Designing a nanobody against gluconokinase from Pseudohongiella nitratireducens

The target is gluconokinase, the enzyme that phosphorylates gluconate, from Pseudohongiella nitratireducens. The site is a helical surface with acidic side chains around it. All structures and outcomes here are computed predictions, with no experimental check.

Target sequence: MVWFFFGLSGVGKSWVADNLARYYGWPVYHADTDLTAEMQQALAESRPFTPAMRDRYFERLAKLLKKRLSDADGHQNILVSQGAYKKSHREYLAAQIPNFRAVWVDSPVSLWERRIENRQEGISLSSARALQGDFEPPEEGADRLLNNADFAHVLAQFQALWQHHAAMAGTGPDS

Starting nanobody: DVQLVESGGGLVQPGGSLRLSCAASESISSISVLAWYRQGPGEQRELVAVIRDSGSATYADSVKGRFTISRDNAKNMVYLLMSNLRPEDTAVYYCNRAGRAPWGQGTQVTVSS

In silico complex, binder last:
Amino acid sequence: MVWFFFGLSGVGKSWVADNLARYYGWPVYHADTDLTAEMQQALAESRPFTPAMRDRYFERLAKLLKKRLSDADGHQNILVSQGAYKKSHREYLAAQIPNFRAVWVDSPVSLWERRIENRQEGISLSSARALQGDFEPPEEGADRLLNNADFAHVLAQFQALWQHHAAMAGTGPDS
Amino acid sequence: DVQLVESGGGLVQPGGSLRLSCAASESISSISVLAWYRQGPGEQRELVAVIRDSGSATYADSVKGRFTISRDNAKNMVYLLMSNLRPEDTAVYYCNRAGRAPWGQGTQVTVSS
Repeated sequence: MVWFFFGLSGVGKSWVADNLARYYGWPVYHADTDLTAEMQQALAESRPFTPAMRDRYFERLAKLLKKRLSDADGHQNILVSQGAYKKSHREYLAAQIPNFRAVWVDSPVSLWERRIENRQEGISLSSARALQGDFEPPEEGADRLLNNADFAHVLAQFQALWQHHAAMAGTGPDS
Repeated sequence: DVQLVESGGGLVQPGGSLRLSCAASESISSISVLAWYRQGPGEQRELVAVIRDSGSATYADSVKGRFTISRDNAKNMVYLLMSNLRPEDTAVYYCNRAGRAPWGQGTQVTVSS
């Protein structure tokens, strides 16, 4: 199973993935840092990423994650973190990867603001708020995890998501 | 909730062509990703083709150059044009949003001599 944690910068999706990986002994992959060659070149030339470049990024990510599932003989859980602001990118991965669960990581507004302000590197709070408008929230009823910085609470929510999908998949593919 | 209903399957000879249709109960213009899947006898469901709201399409390697996915937002339709069909293309074909439940009944395609 690929567990794909997405959301705004500053909601702690990497922290959630890292702590769940530590708790279960599962592999974790922070996909935000694994840019394509064309994206690396664009950064080196101070050029913005185009929509087409972002689409190709998620095409490559889908292939990479499918390969990791195949290499694990289909019995391993893999934790992945990525911003994935666009619905089309999240839905593309869900279409491509057979054992895929996208989980929206969110946090209380005040905690999110504090995390953004306290970062030693990254964007300002005003820039983070401007980028918040670019985030396309998932549909109502999507899998969601509130990160209040309490791992016991995060773990309980993750386990509830797992139990929900196991109950719904009783006659379908393994969850 | 958008309901997706598949049709256009049938019996066809190897090398033949079929056009599958997927009718949506609501507008698809706001749906970012639509796809065709198939499930052969005793097999797991596999992705065949994806079409994005941009009109960009991607295909499984096994069908590249033979199949074409398209969408008609005005008619709320998704299509799969299948050409040069092979016996291994025999499956139930499903139209779906991002590979998630619930699944439709699908449409049977049988390729046999």

Numbering is sequential along each chain, not an antibody scheme. The starting nanobody lies against target helix residues S88, E91, Y92, A95 and Q96, and also reaches target E59 and E139. Each design is compared with the parent, meaning the best design so far.

V33M+T58L+A98M comes out behind in the prediction. In the parent, binder V33 (CDR1) rests on target S88, E91 and Y92, binder A98 (CDR3) meets target E91, and binder T58 (CDR2) only grazes the surface. The new design has no reliable placement. Three larger side chains may crowd the helix, but none can be singled out.

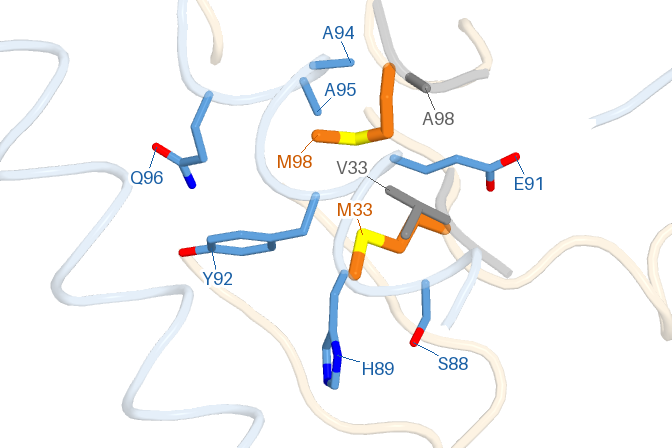
V33M and A98M overlaid on the parent's pose near target S88, E91, Y92 and A95, with old side chains gray, new ones orange and target residues blue. Each close-up shows one of several predicted models, with close polar atoms joined by dashes; a bond that most other predictions lack is treated as absent in the text.

A98D alone is predicted to be harmful. The binder's alanine sits against target E91, and with aspartate the pose becomes uncertain. In this parent, the replacement may bring two negative charges too close.

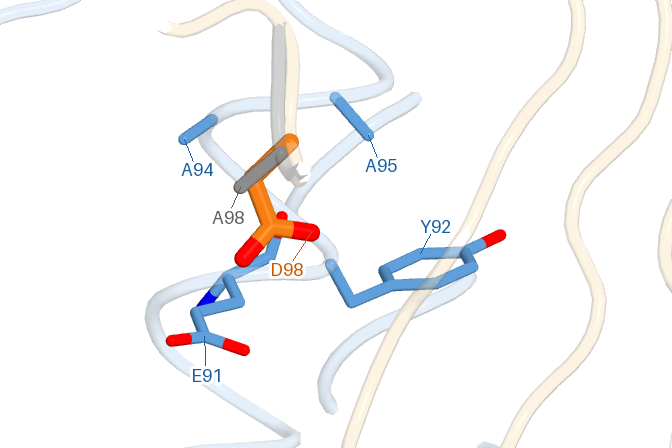
A98D overlaid on the parent's pose, with target E91, Y92, A94 and A95.

S56L is expected to hurt. Binder S56 in CDR2 has no consistent contact with the target, yet the leucine design cannot be placed with confidence. The contacts don't explain this.

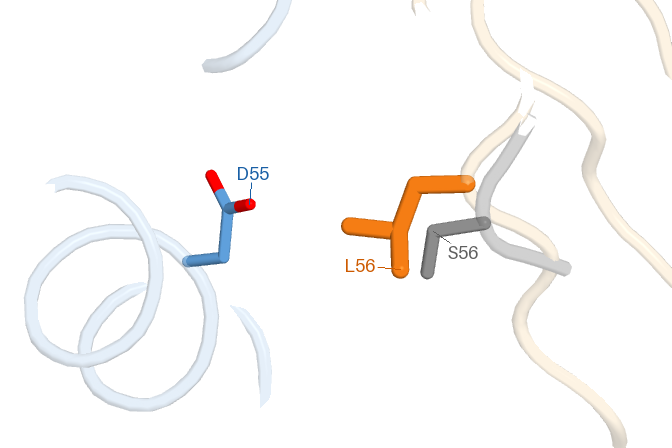
S56L beside target D55.

R97K is predicted to be harmless, finishing about level with the parent, and is not kept. Arginine and lysine at this CDR3 position both form a salt bridge with target E139, so the shared positive charge seems sufficient.

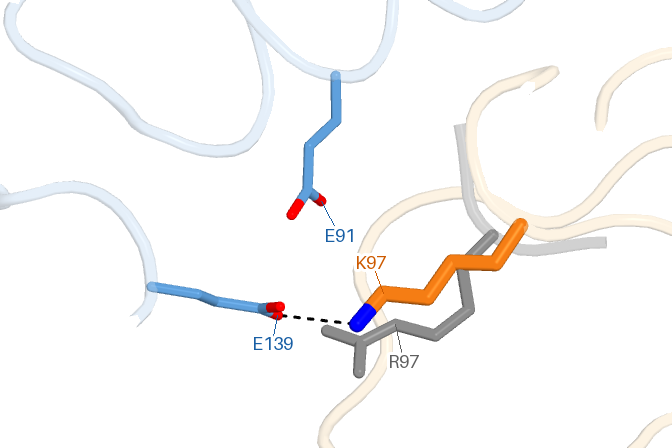
R97K with target E91 and E139.

R97L is predicted to destabilize the complex. Leucine cannot make the salt bridge to target E139, and no dependable pose emerges. Together with the lysine result, this suggests that the binder needs the charge here.

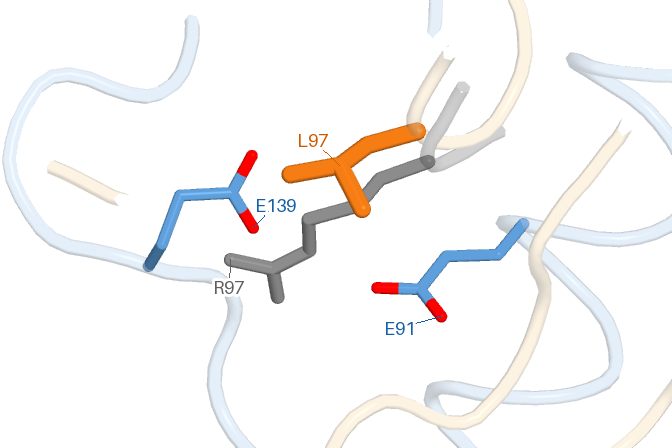
R97L with target E91 and E139.

With V33L+T58R+R100K, the prediction falls behind the parent. The replacements enlarge binder V33 against the helix, add a long cation near target E59, Y92 and Q96, and shorten binder R100 in CDR3. The placement is unreliable, and their effects can't be separated.

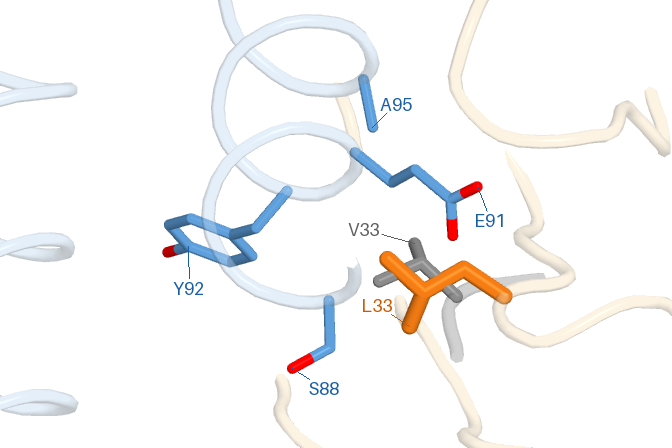
V33L with target S88, E91, Y92 and A95.

S32Y is expected to hurt. The binder's small CDR1 serine lies against target S88, whereas the tyrosine design finds no settled position. The ring may be too bulky.

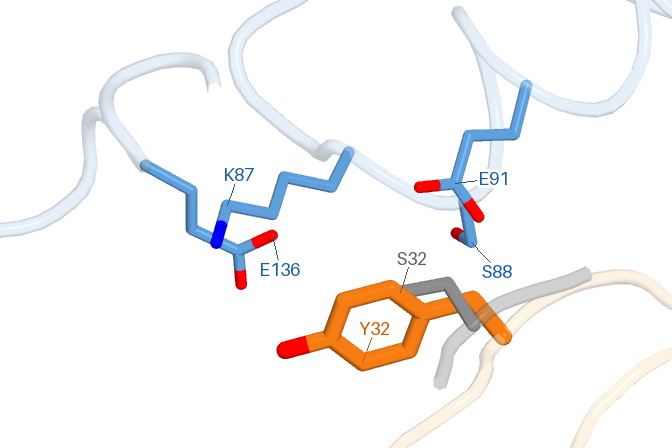
S32Y with target K87, S88, E91 and E136.

S32E also comes out behind in the prediction, with a doubtful pose in place of the serine's contact with target S88. Glutamate is longer and adds negative charge near target E91, and either could matter.

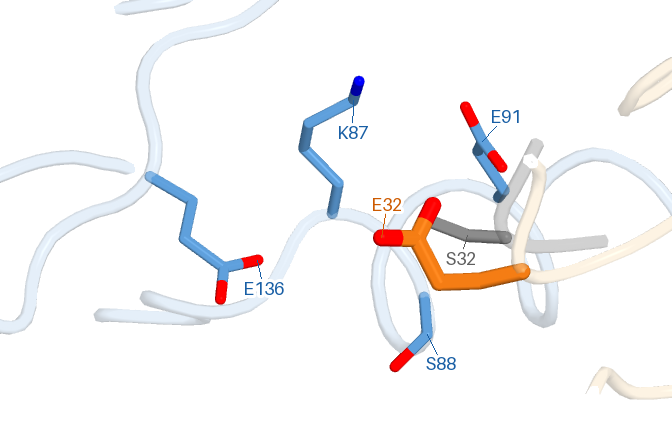
S32E with target K87, S88, E91 and E136.

R100N is predicted to be harmful. Binder R100 only brushes target E91 and E139, but asparagine leaves the docking uncertain. Longer-range attraction to those acids might be involved, though such faint contacts offer little explanation.

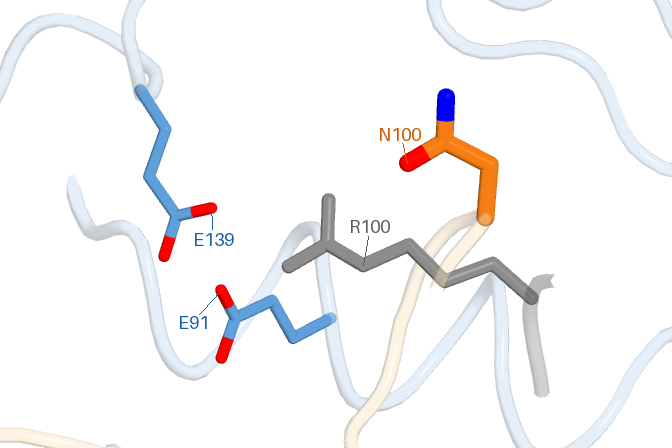
R100N overlaid on the parent's pose, with target E91 and E139.

For S32L, the prediction is a destabilized complex, again without a trustworthy pose. Aromatic, acidic and aliphatic replacements have now each fared worse here, which points to limited room beside target S88.

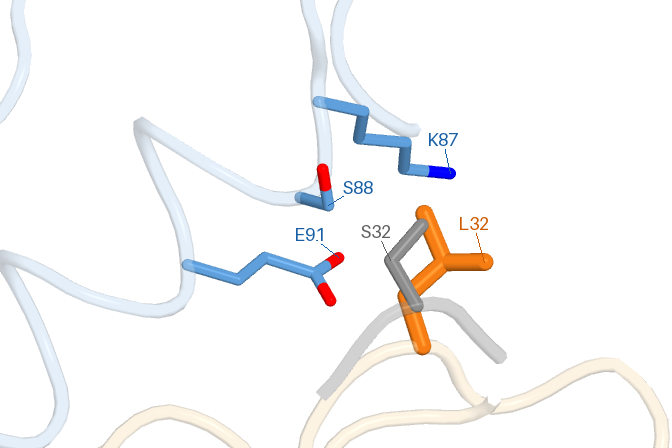
S32L with target K87, S88 and E91.

T58D comes out ahead in the prediction and becomes the parent. The binder's threonine only skims target E59, Y92 and Q96, while aspartate makes a hydrogen bond to Y92. A carboxylate is a good acceptor for a tyrosine hydroxyl, and that bond apparently outweighs the like charge of target E59 nearby.

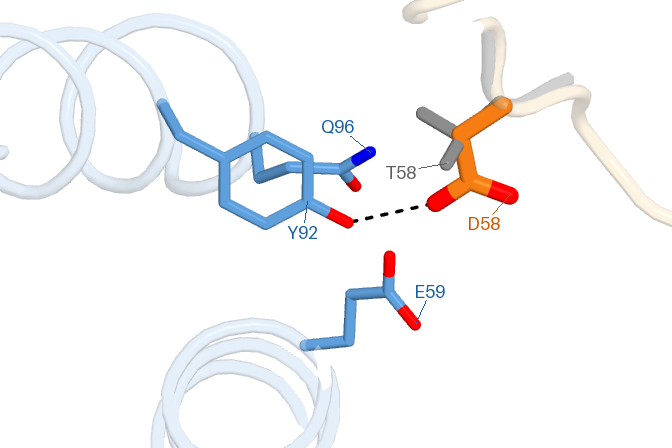
T58D with target E59, Y92 and Q96.

S32D+V33S+R97N comes out far behind in the prediction, with no credible pose. It puts an acid on the binder near target S88, replaces the valine lying on target E91 and Y92 with a polar residue, and removes the cation paired with target E139. The last echoes R97L, but all three could contribute.

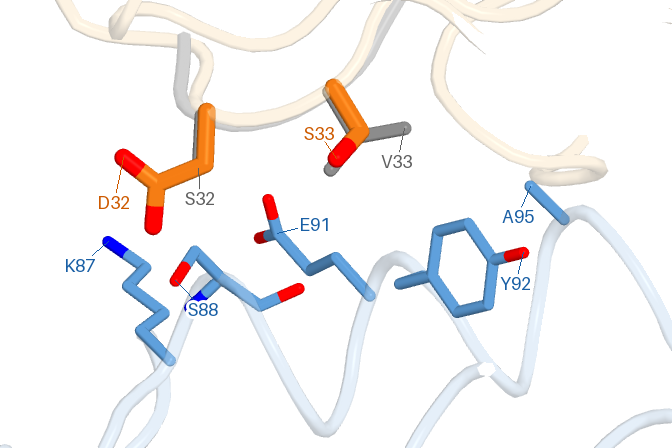
S32D and V33S overlaid on the parent's pose, with target K87, S88, E91, Y92 and A95.

V50I is predicted to stabilize the complex and is carried forward alongside T58D. Valine at this CDR2 position touches target Y92, and isoleucine keeps that contact while reaching A95 and Q96. The extra carbon probably fills a gap against the helix.

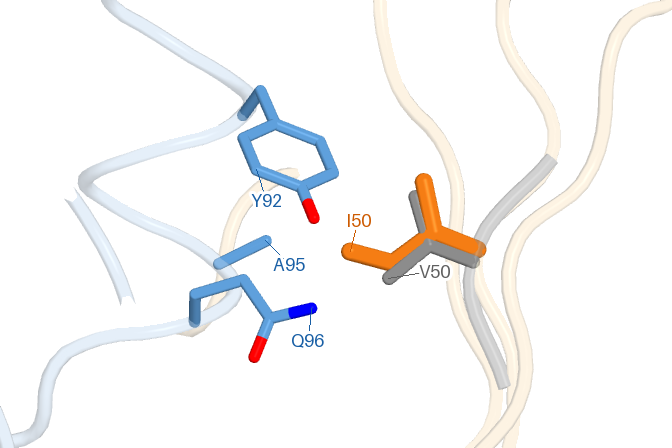
V50I with target Y92, A95 and Q96.

S32P+R52L+R97K is expected to hurt badly. Binder P32 keeps the contact with target S88 and adds K87 and E91. In CDR2, however, binder L52 loses the arginine's salt bridge with target E59 and most of its contact with Y92. Binder K97 pairs only with target E139, whereas this parent's arginine also reaches E91. Binder D58 no longer sits close to target E59, but the lost interactions plausibly count for more. No single replacement can be blamed.

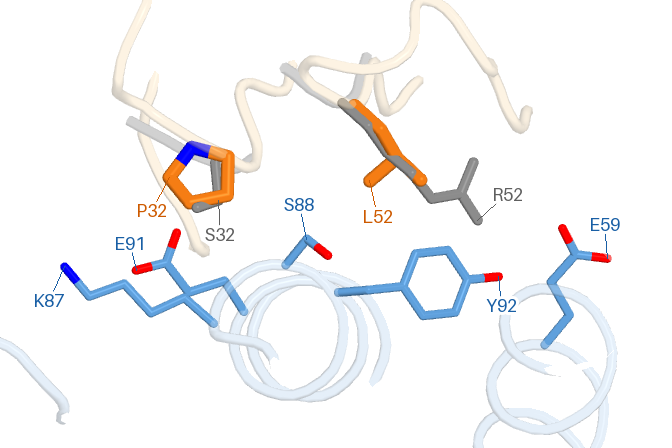
S32P and R52L with target E59, K87, S88, E91 and Y92.

R52M+A98D+G99Y is predicted to be helpful, and all three pass into the new parent. Binder M52 gives up the salt bridge with target E59 but stays on Y92 and adds S88. Binder D98 lies against target A94 and A95, where the alanine met E91. Binder G99 in CDR3 hardly reaches A94 and A95, while Y99 covers target A95, Q96, I97 and P98, extending the interface onto the loop after the helix. Elsewhere, binder S32 gains a hydrogen bond to target E91, and binder R100 meets target R101 despite their like charges.

A98D was unfavorable alone in an earlier parent, so either its new surroundings suit it or the other replacements compensate. The tyrosine's broad contact is an appealing explanation for the gain, but no design isolates it.

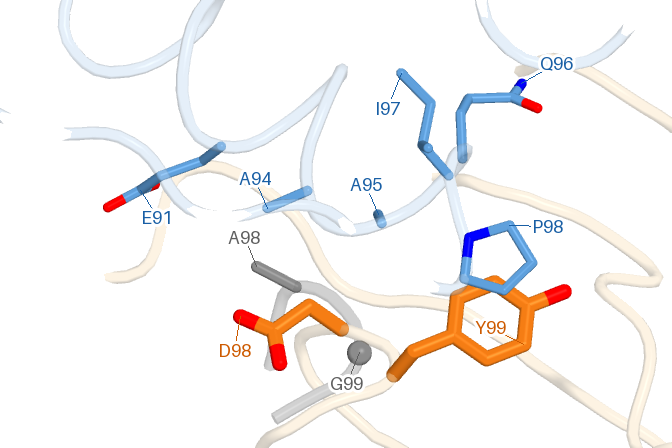
G99Y and A98D with target E91, A94, A95, Q96, I97 and P98.

I50V+D98G+Y99A is predicted to destabilize the complex greatly. Binder V50 retains only target Y92, G98 scarcely meets target A94 and A95, and A99 gives up the tyrosine's whole patch. The pose shifts, and the hydrogen bonds from binder S32 to target E91 and from binder D58 to target Q96 disappear. New contacts from binder V33 to target S88 and from binder M52 and S54 to target D55 evidently don't compensate. Shrinking three side chains together probably removes too much packing.

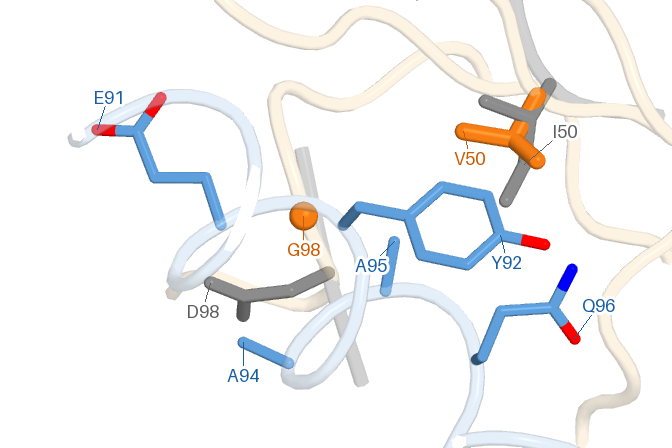
I50V and D98G with target E91, Y92, A94, A95 and Q96.

The best design overall is V50I+R52M+T58D+A98D+G99Y. It comes out far ahead of the start in the prediction, with a confidently modelled interface.

Final nanobody: DVQLVESGGGLVQPGGSLRLSCAASESISSISVLAWYRQGPGEQRELVAIIMDSGSADYADSVKGRFTISRDNAKNMVYLLMSNLRPEDTAVYYCNRDYRAPWGQGTQVTVSS

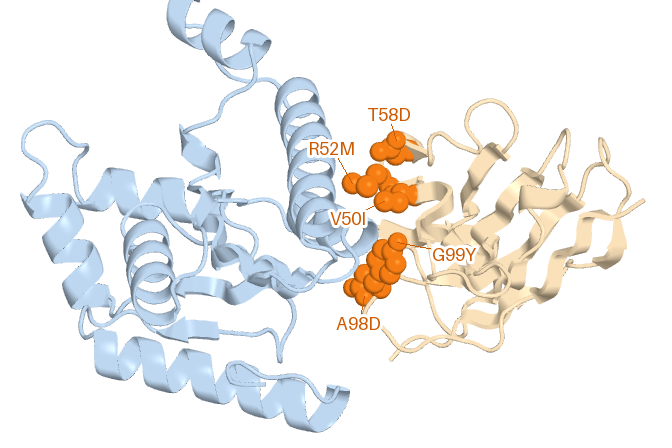
The final complex, with the target pale blue, the binder pale orange and the side chains that differ from the start as orange spheres.

The predictions favor a binder that packs closely along the target helix, especially on Y92, A95 and Q96. On the binder, the best-supported choices are isoleucine at 50, an aspartate at 58 that can hydrogen-bond to target Y92, and a positive side chain at 97 for target E139, with arginine also reaching E91. Binder M52, D98 and Y99 are favored as a set, covering target S88, Y92 and the stretch from A94 to P98. Binder V33 and framework residues Y37 and L47 also hold the helix, though V33 was changed only in combinations and the other two were never varied.

The predictions also favor keeping a small serine at binder position 32. They argue against removing the binder's charge at 97, against S56L, R100N or A98D alone in the starting design, and against shrinking binder positions 50, 98 and 99 together.